# Substitutions in a minibinder against a phage head-tail joining protein

## The starting design

The starting design is a 76-residue minibinder made of two helices joined by a loop. It lies against a phage head-tail joining protein from Eubacteriales.

Target sequence: MNPGELRHRIEVWGKEQIETELEEMDFIDSKLKTIWASIIPQTGNLQKGQVETILTNTTHKIICRYSAAKDITSDMYIKFRGQRFDIKYILNPYFKNELLEIFVEQVIE

Starting binder sequence: QSQAIAELEEQTDELEAQSDALMDQLMKAQGGQGGPAAYARYLQLDREIDEVQEELNRNIRQQNRLRRRLRRRRQQ

Computed backbone of the complex, before any changes:
């Protein structure tokens, strides 16, 4: 995938551990970073091959630079233009550490 | 203290503009002909984008820290 098509800035959100005033540890959701990405709708019911059958619950594929996203894990989520996307699966399809594919499900309401 | 957050948000806008310009240049470098000079420019731009993104990440973490402090003060 050509990085020149990464034209959207998206937000990566996740839990941050904080220490409360009572010296207790807690977690809150915070924006962790923004990254450049491509967001590609998947029709959700298209099947072109065997790999796509394991991704039937995804609504979008996000493509981003490896260096920007190598620390993203599936317990994080994406926000873009007021929409939330839960991360389902992360692939490094070329093993060259240049691009990552993040498969997400858009949260409706 | 809300002044500090506003300043960080202003810096975020500037850094995002820098990132936009660098990404546009990166896209043009990828569209050019190959060769050692083109590849060297791509690598330089990739590093510059990473540096700007790291500064953005630090900025975001600082904003998160300041907002948490303000929320605690308002609640007690």
């Amino acid at each position: 995938m050509n990085p020149g098509e990464l034209r959207h800035r998206i937000e990566v959100w996740g839990k941050e551990q904080i220490e409360t005033e009572l010296e207790e540890m807690d977690f809150i959701d915070s924006k962790l970073k923004t990254i450049w990405a491509s967001i590609i709708p998947q029709t959700g019911n298209l099947q072109k091959g065997q790999v796509e059958t394991i991704l039937t619950n995804t609504t979008h594929k996000i493509i981003c630079r490896y260096s920007a996203a190598k620390d993203i894990t599936s317990d994080m989520y994406i926000k873009f233009r007021g929409q939330r996307f839960d991360i389902k699966y992360i692939l490094n399809p070329y093993f060259k550490n240049e691009l990552l594919e993040i498969f997400v499900e858009q949260v409706i309401e | 203290q809300s002044q500090a957050i506003a300043e960080l948000e202003e810096q975020t806008d500037e850094l995002e503009a820098q990132s936009d310009a660098l990404m546009d240049q990166l896209m043009k470098a990828q569209g050019g002909q190959g060769g050692p000079a083109a590849y060297a420019r791509y690598l330089q731009l990739d590093r510059e984008i990473d540096e700007v993104q790291e500064e953005l990440n630090r900025n975001i973490r600082q904003q998160n820290r300041l907002r948490r402090r303000l929320r605690r003060r308002r609640q007690q």

The binder's first helix reaches target R7, R9 and W36. Its second helix runs along the target strand from K31 to T34, with acidic side chains near target R65 at one end and an arginine near target E16 at the other. All structures and effects on binding described here are computed rather than measured.

Each variant is compared with the working design, the best one so far. Substitutions always refer to binder residues.

## N64→T

N64→T ranks worse than the starting design. Binder N64, in the second helix, hydrogen bonds to the backbone of target K31. Threonine is shorter and branches close to the main chain, which may suit this site poorly. The variant cannot be placed reliably on the target, so its contacts are unknown.

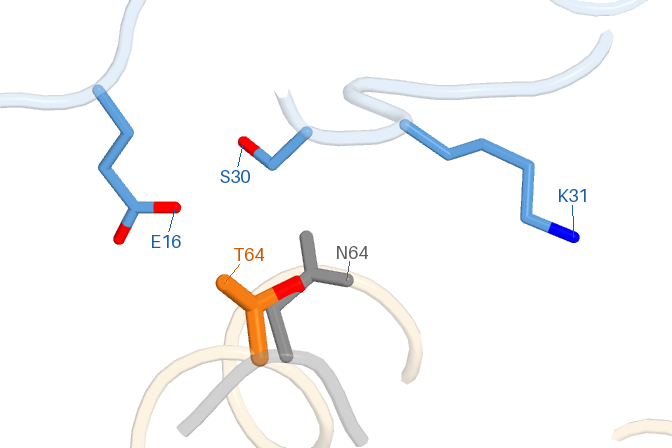
N64→T near target E16, S30 and K31, with the old side chain in gray, the new one in orange and target residues in blue. Dashes in these pictures mark polar contacts in a single prediction; the text follows the consensus of the predictions, so the two can differ.

## Q30→A

Q30→A leaves predicted binding essentially unchanged. Binder Q30, in the connecting loop, rests against target N2 and hydrogen bonds to it, while alanine makes no lasting contact. This bond at the edge of the interface appears dispensable, perhaps because water can replace it.

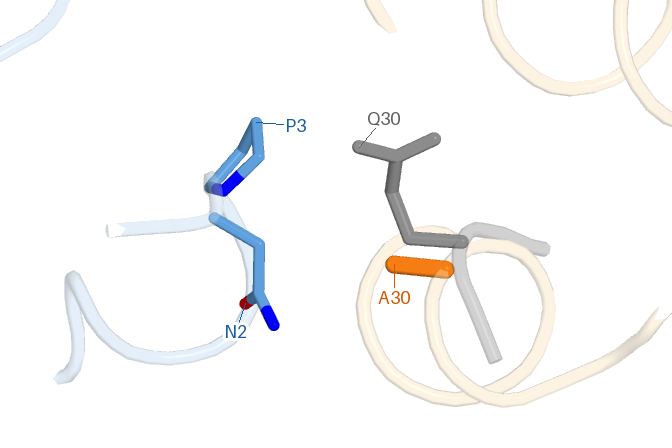
Q30→A beside target N2 and P3.

## R73→Q

R73→Q is predicted to be tolerated, with no real gain. Neither side chain engages the target consistently from this position late in the second helix, so removing the positive charge breaks no interface contact.

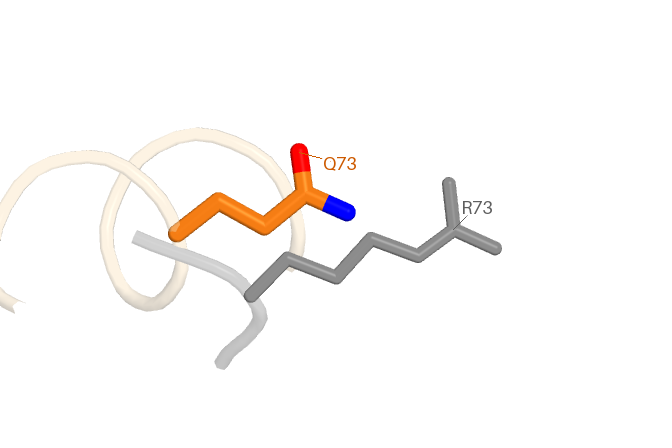
R73→Q, with no target residue close enough to be drawn.

## N64→S/Q76→N

The pair N64→S/Q76→N ranks about level with the working design. Serine loses the bond to the target K31 backbone and only grazes target E16, S30 and K31. At the binder's tip, a faint contact with target E21 disappears, while binder M27 gains contacts with target E5 and L6. The separate effects are unknown, but the bond at position 64 can evidently be lost without an overall penalty in this setting. The starting design stays in place.

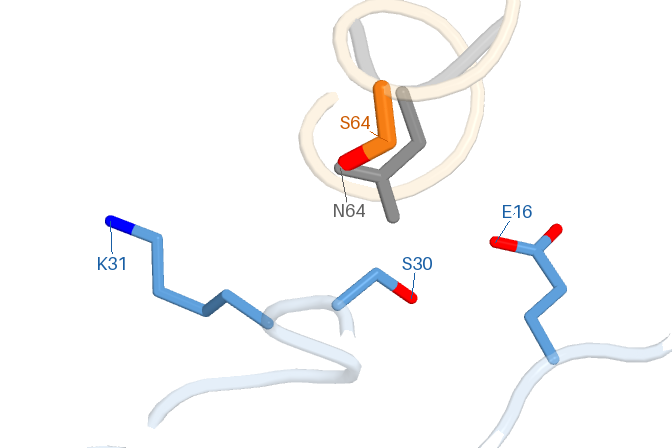
N64→S near target E16, S30 and K31.

## E16→R

E16→R brings a predicted loss. Binder E16, in the first helix, lies against target R9 and forms a salt bridge with it. The variant has no dependable modelled arrangement, but a likely cause is that arginine replaces an attraction with two positive charges facing each other.

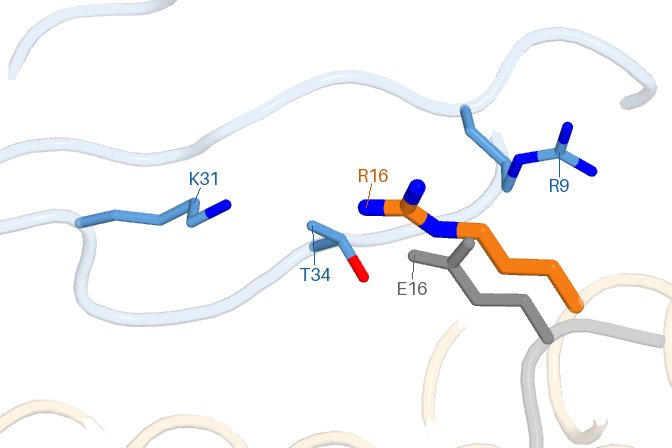
E16→R with target R9, K31 and T34.

## R68→K

With R68→K, predicted binding is much stronger. Binder R68 forms a salt bridge with target E16 and leans on target I18 and I28. Lysine keeps the bridge and lies against that glutamate instead of the isoleucines.

Further along, binder Q53 gains hydrogen bonds to target T34 and W36 and settles against the tryptophan. Binder D20 loses its contact with that ring, and binder D50 its bond to target S67. The slimmer positive side chain may let the whole helix seat better. K68 is carried forward.

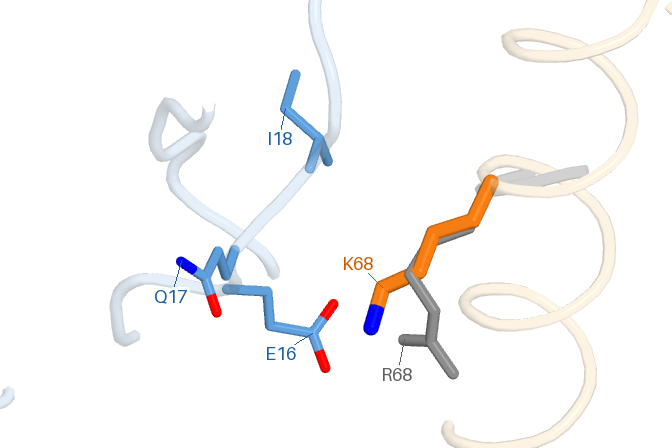
R68→K near target E16, Q17 and I18, with the old binder laid onto the new pose.

## N64→L

N64→L is predicted to be severely damaging. Leucine touches target S30 but cannot make asparagine's hydrogen bond to the target K31 backbone. Since the serine variant also lacks that bond, its loss is probably not the whole explanation. A bulky nonpolar group may fit badly beside this polar stretch of strand.

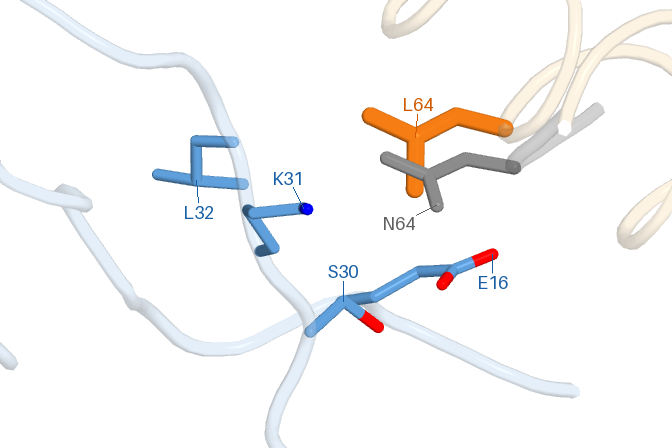
N64→L among target E16, S30, K31 and L32.

## Q75→K

Q75→K makes little difference to the ranking. In the working design, binder Q75 hydrogen bonds to the backbone of target E19 and contacts target T20 and E21. Lysine only brushes T20 and forms no salt bridge with the nearby glutamates. These contacts at the end of the helix seem to contribute little.

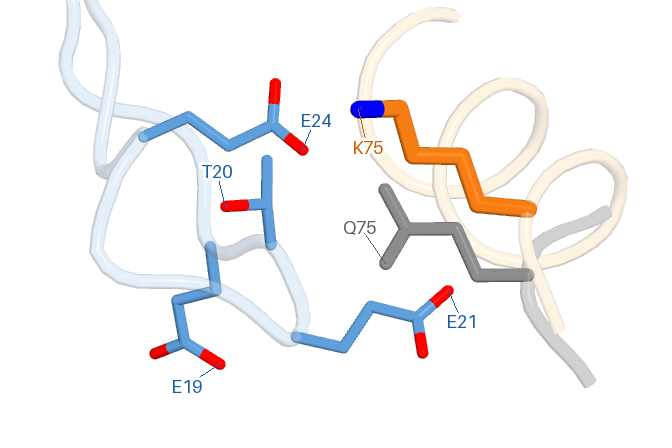
Q75→K near target E19, T20, E21 and E24.

## Q53→T

Q53→T gives a predicted gain. Binder Q53 hydrogen bonds to target T34, including its backbone, and both bonds to and rests against target W36. Threonine keeps only the hydrogen bond to W36, and binder S19 loses its own bond to that residue.

However, binder I49 now meets the W36 ring and binder L56 meets target T34. The shorter side chain plausibly lets its hydrophobic neighbours close in, which would outweigh the lost polar contacts. T53 joins K68 in the working design.

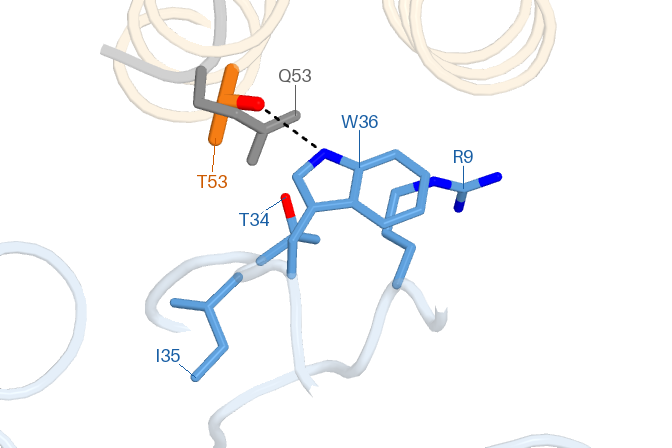
Q53→T with target R9, T34, I35 and W36.

## N57→P

N57→P ranks far worse. In the working design, binder N57 lies against target K33 and hydrogen bonds to target T34, backbone included. Proline cannot donate such bonds, and it tends to kink a helix. Either effect could be responsible, since the model finds no trustworthy placement for this variant.

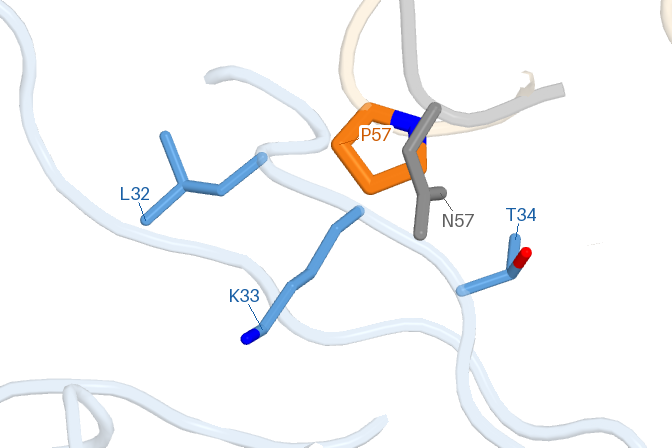
N57→P near target L32, K33 and T34, with the variant laid onto the earlier design's pose.

## Q30→N

Predicted binding stays about the same with Q30→N. Binder Q30 by now makes only glancing contact with target N2, and the shorter asparagine makes none that persists. As with alanine, the target seems indifferent to this loop side chain.

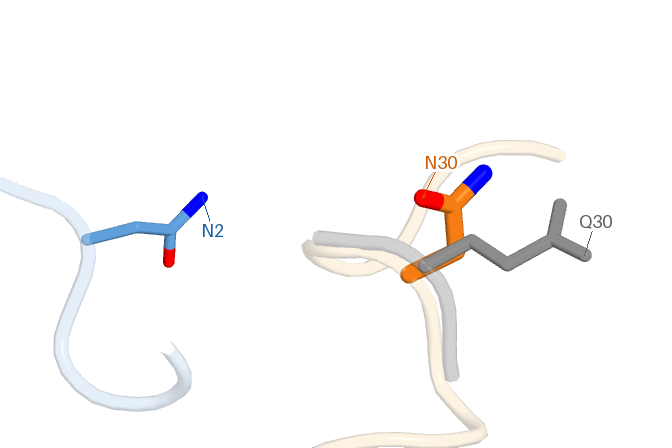
Q30→N beside target N2.

## E16→D

E16→D causes a large predicted loss. Aspartate keeps both the contact and the salt bridge with target R9, and binder S19 even gains a hydrogen bond to that arginine. The contacts therefore do not explain the result. Aspartate's shorter reach or weaker preference for helices could matter. Taken with the arginine variant, this suggests that the position needs glutamate's shape as well as its charge.

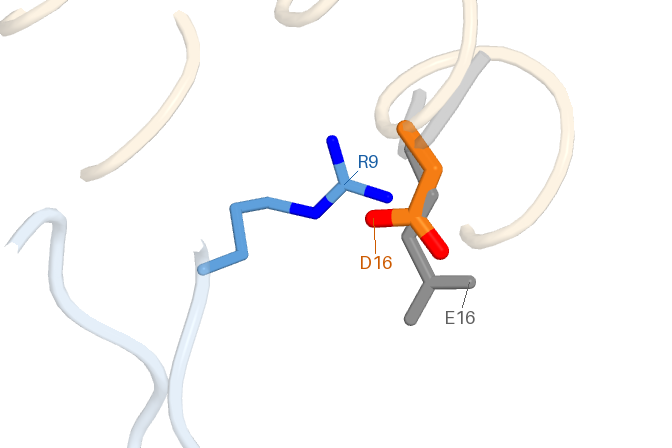
E16→D facing target R9.

## N64→A

Predicted binding is reduced by N64→A. Alanine gives up the hydrogen bond to the target K31 backbone and scarcely reaches target E16, although binder I60 gains a contact with target T34.

Alanine, threonine and leucine all rank below asparagine here. Serine holds level, though only alongside another substitution and in an earlier design. A small, polar side chain without a branch next to the backbone is one preference that would fit them all.

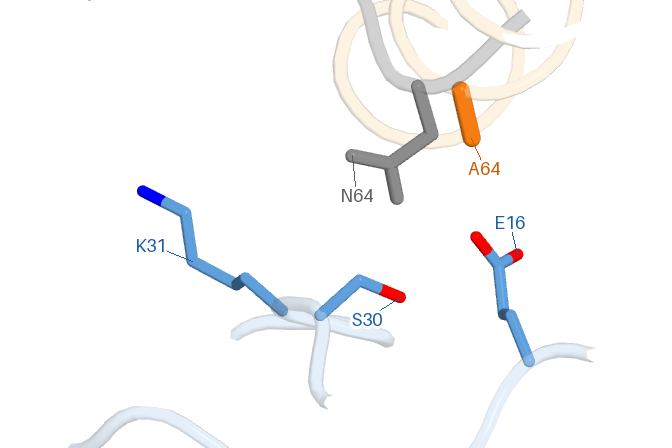
N64→A near target E16, S30 and K31.

## M27→Q/D50→M

Together, M27→Q/D50→M improve predicted binding. Binder M27 rests against target R7, whereas glutamine hydrogen bonds to the backbone of target G4. Binder D50 has a salt bridge with target R65, which methionine trades for a faint touch.

The new backbone bond may help anchor the first helix, and the lost bridge may be affordable because binder D46 also pairs with R65. Neither substitution is tested alone, so the gain belongs to the pair. Both enter the working design.

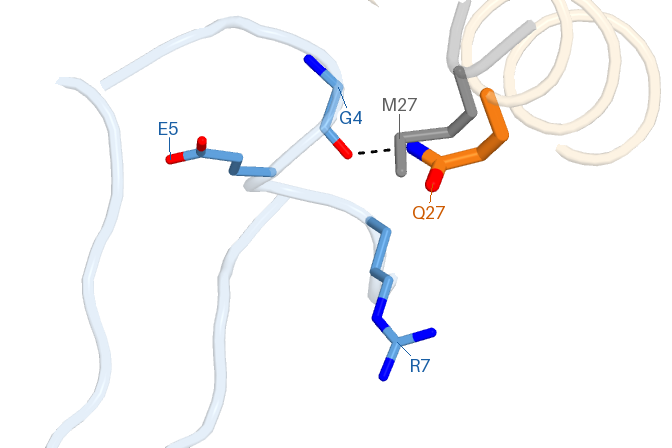
M27→Q near target G4, E5 and R7.

## E7→R

E7→R is predicted to be neutral. Binder position 7, early in the first helix, has no regular contact with the target as either glutamate or arginine. The charge reversal that is damaging at binder position 16 has no partner to disturb here.

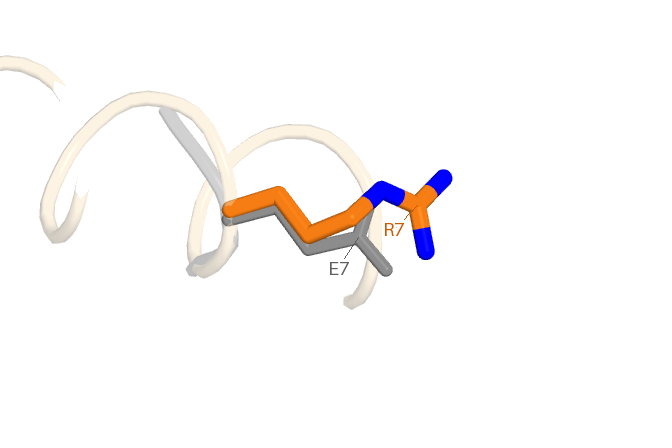
E7→R, with no target residue near enough to be shown.

## D46→S

Predicted binding is weaker with D46→S. Binder D46 sits against target P3 and forms a salt bridge with target R65. Serine loses the bridge and hardly reaches the proline. With binder D50 already replaced, this removes the remaining acidic partner of R65, a likely reason for the loss. D46 is retained.

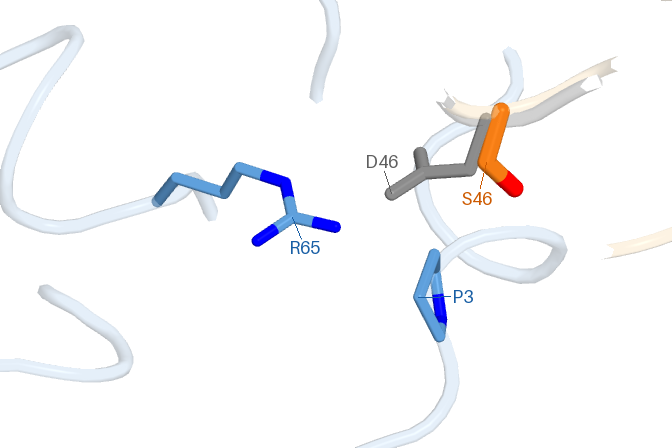
D46→S with target P3 and R65.

## The final design

The best design overall carries M27→Q/D50→M/Q53→T/R68→K. It ranks far better than the start, and its interface is predicted with confidence.

Final binder sequence: QSQAIAELEEQTDELEAQSDALMDQLQKAQGGQGGPAAYARYLQLDREIMEVTEELNRNIRQQNRLRKRLRRRRQQ

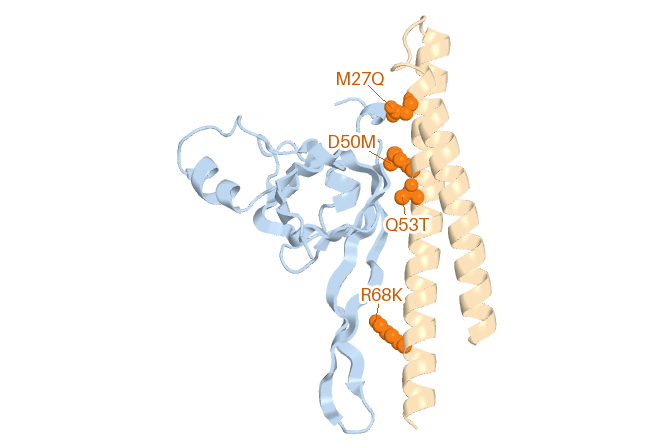
The whole final complex, with the target in pale blue, the binder in pale orange and the side chains that differ from the start as orange spheres.

## What this target wants from a binder

The predictions favor well-fitted charge partners at separate points on the target. Target R9 is best met by glutamate at binder position 16, with binder D20 supplying another salt bridge. Target R65 favors an acid at position 46, while the one at position 50 can go, at least together with M27→Q. Target E16 is served much better by lysine than by arginine at position 68.

Between these points, the models favor a compact hydrogen-bonding threonine at position 53, facing target W36. Hydrophobic binder residues surround it, with M23 and I49 against W36, L56 against target T34 and I60 against target K31 and K33, though these are not varied here. Binder N57 and N64 bond to the backbone of that target strand, and binder Q27 and Y42 to the backbone of target G4.

The predictions argue against arginine or aspartate at binder position 16, serine at 46, proline at 57, and alanine, threonine or especially leucine at 64. Binder positions 7, 30, 73 and 75 accept the substitutions tried with little predicted effect, so they look like the safer places to adjust other properties.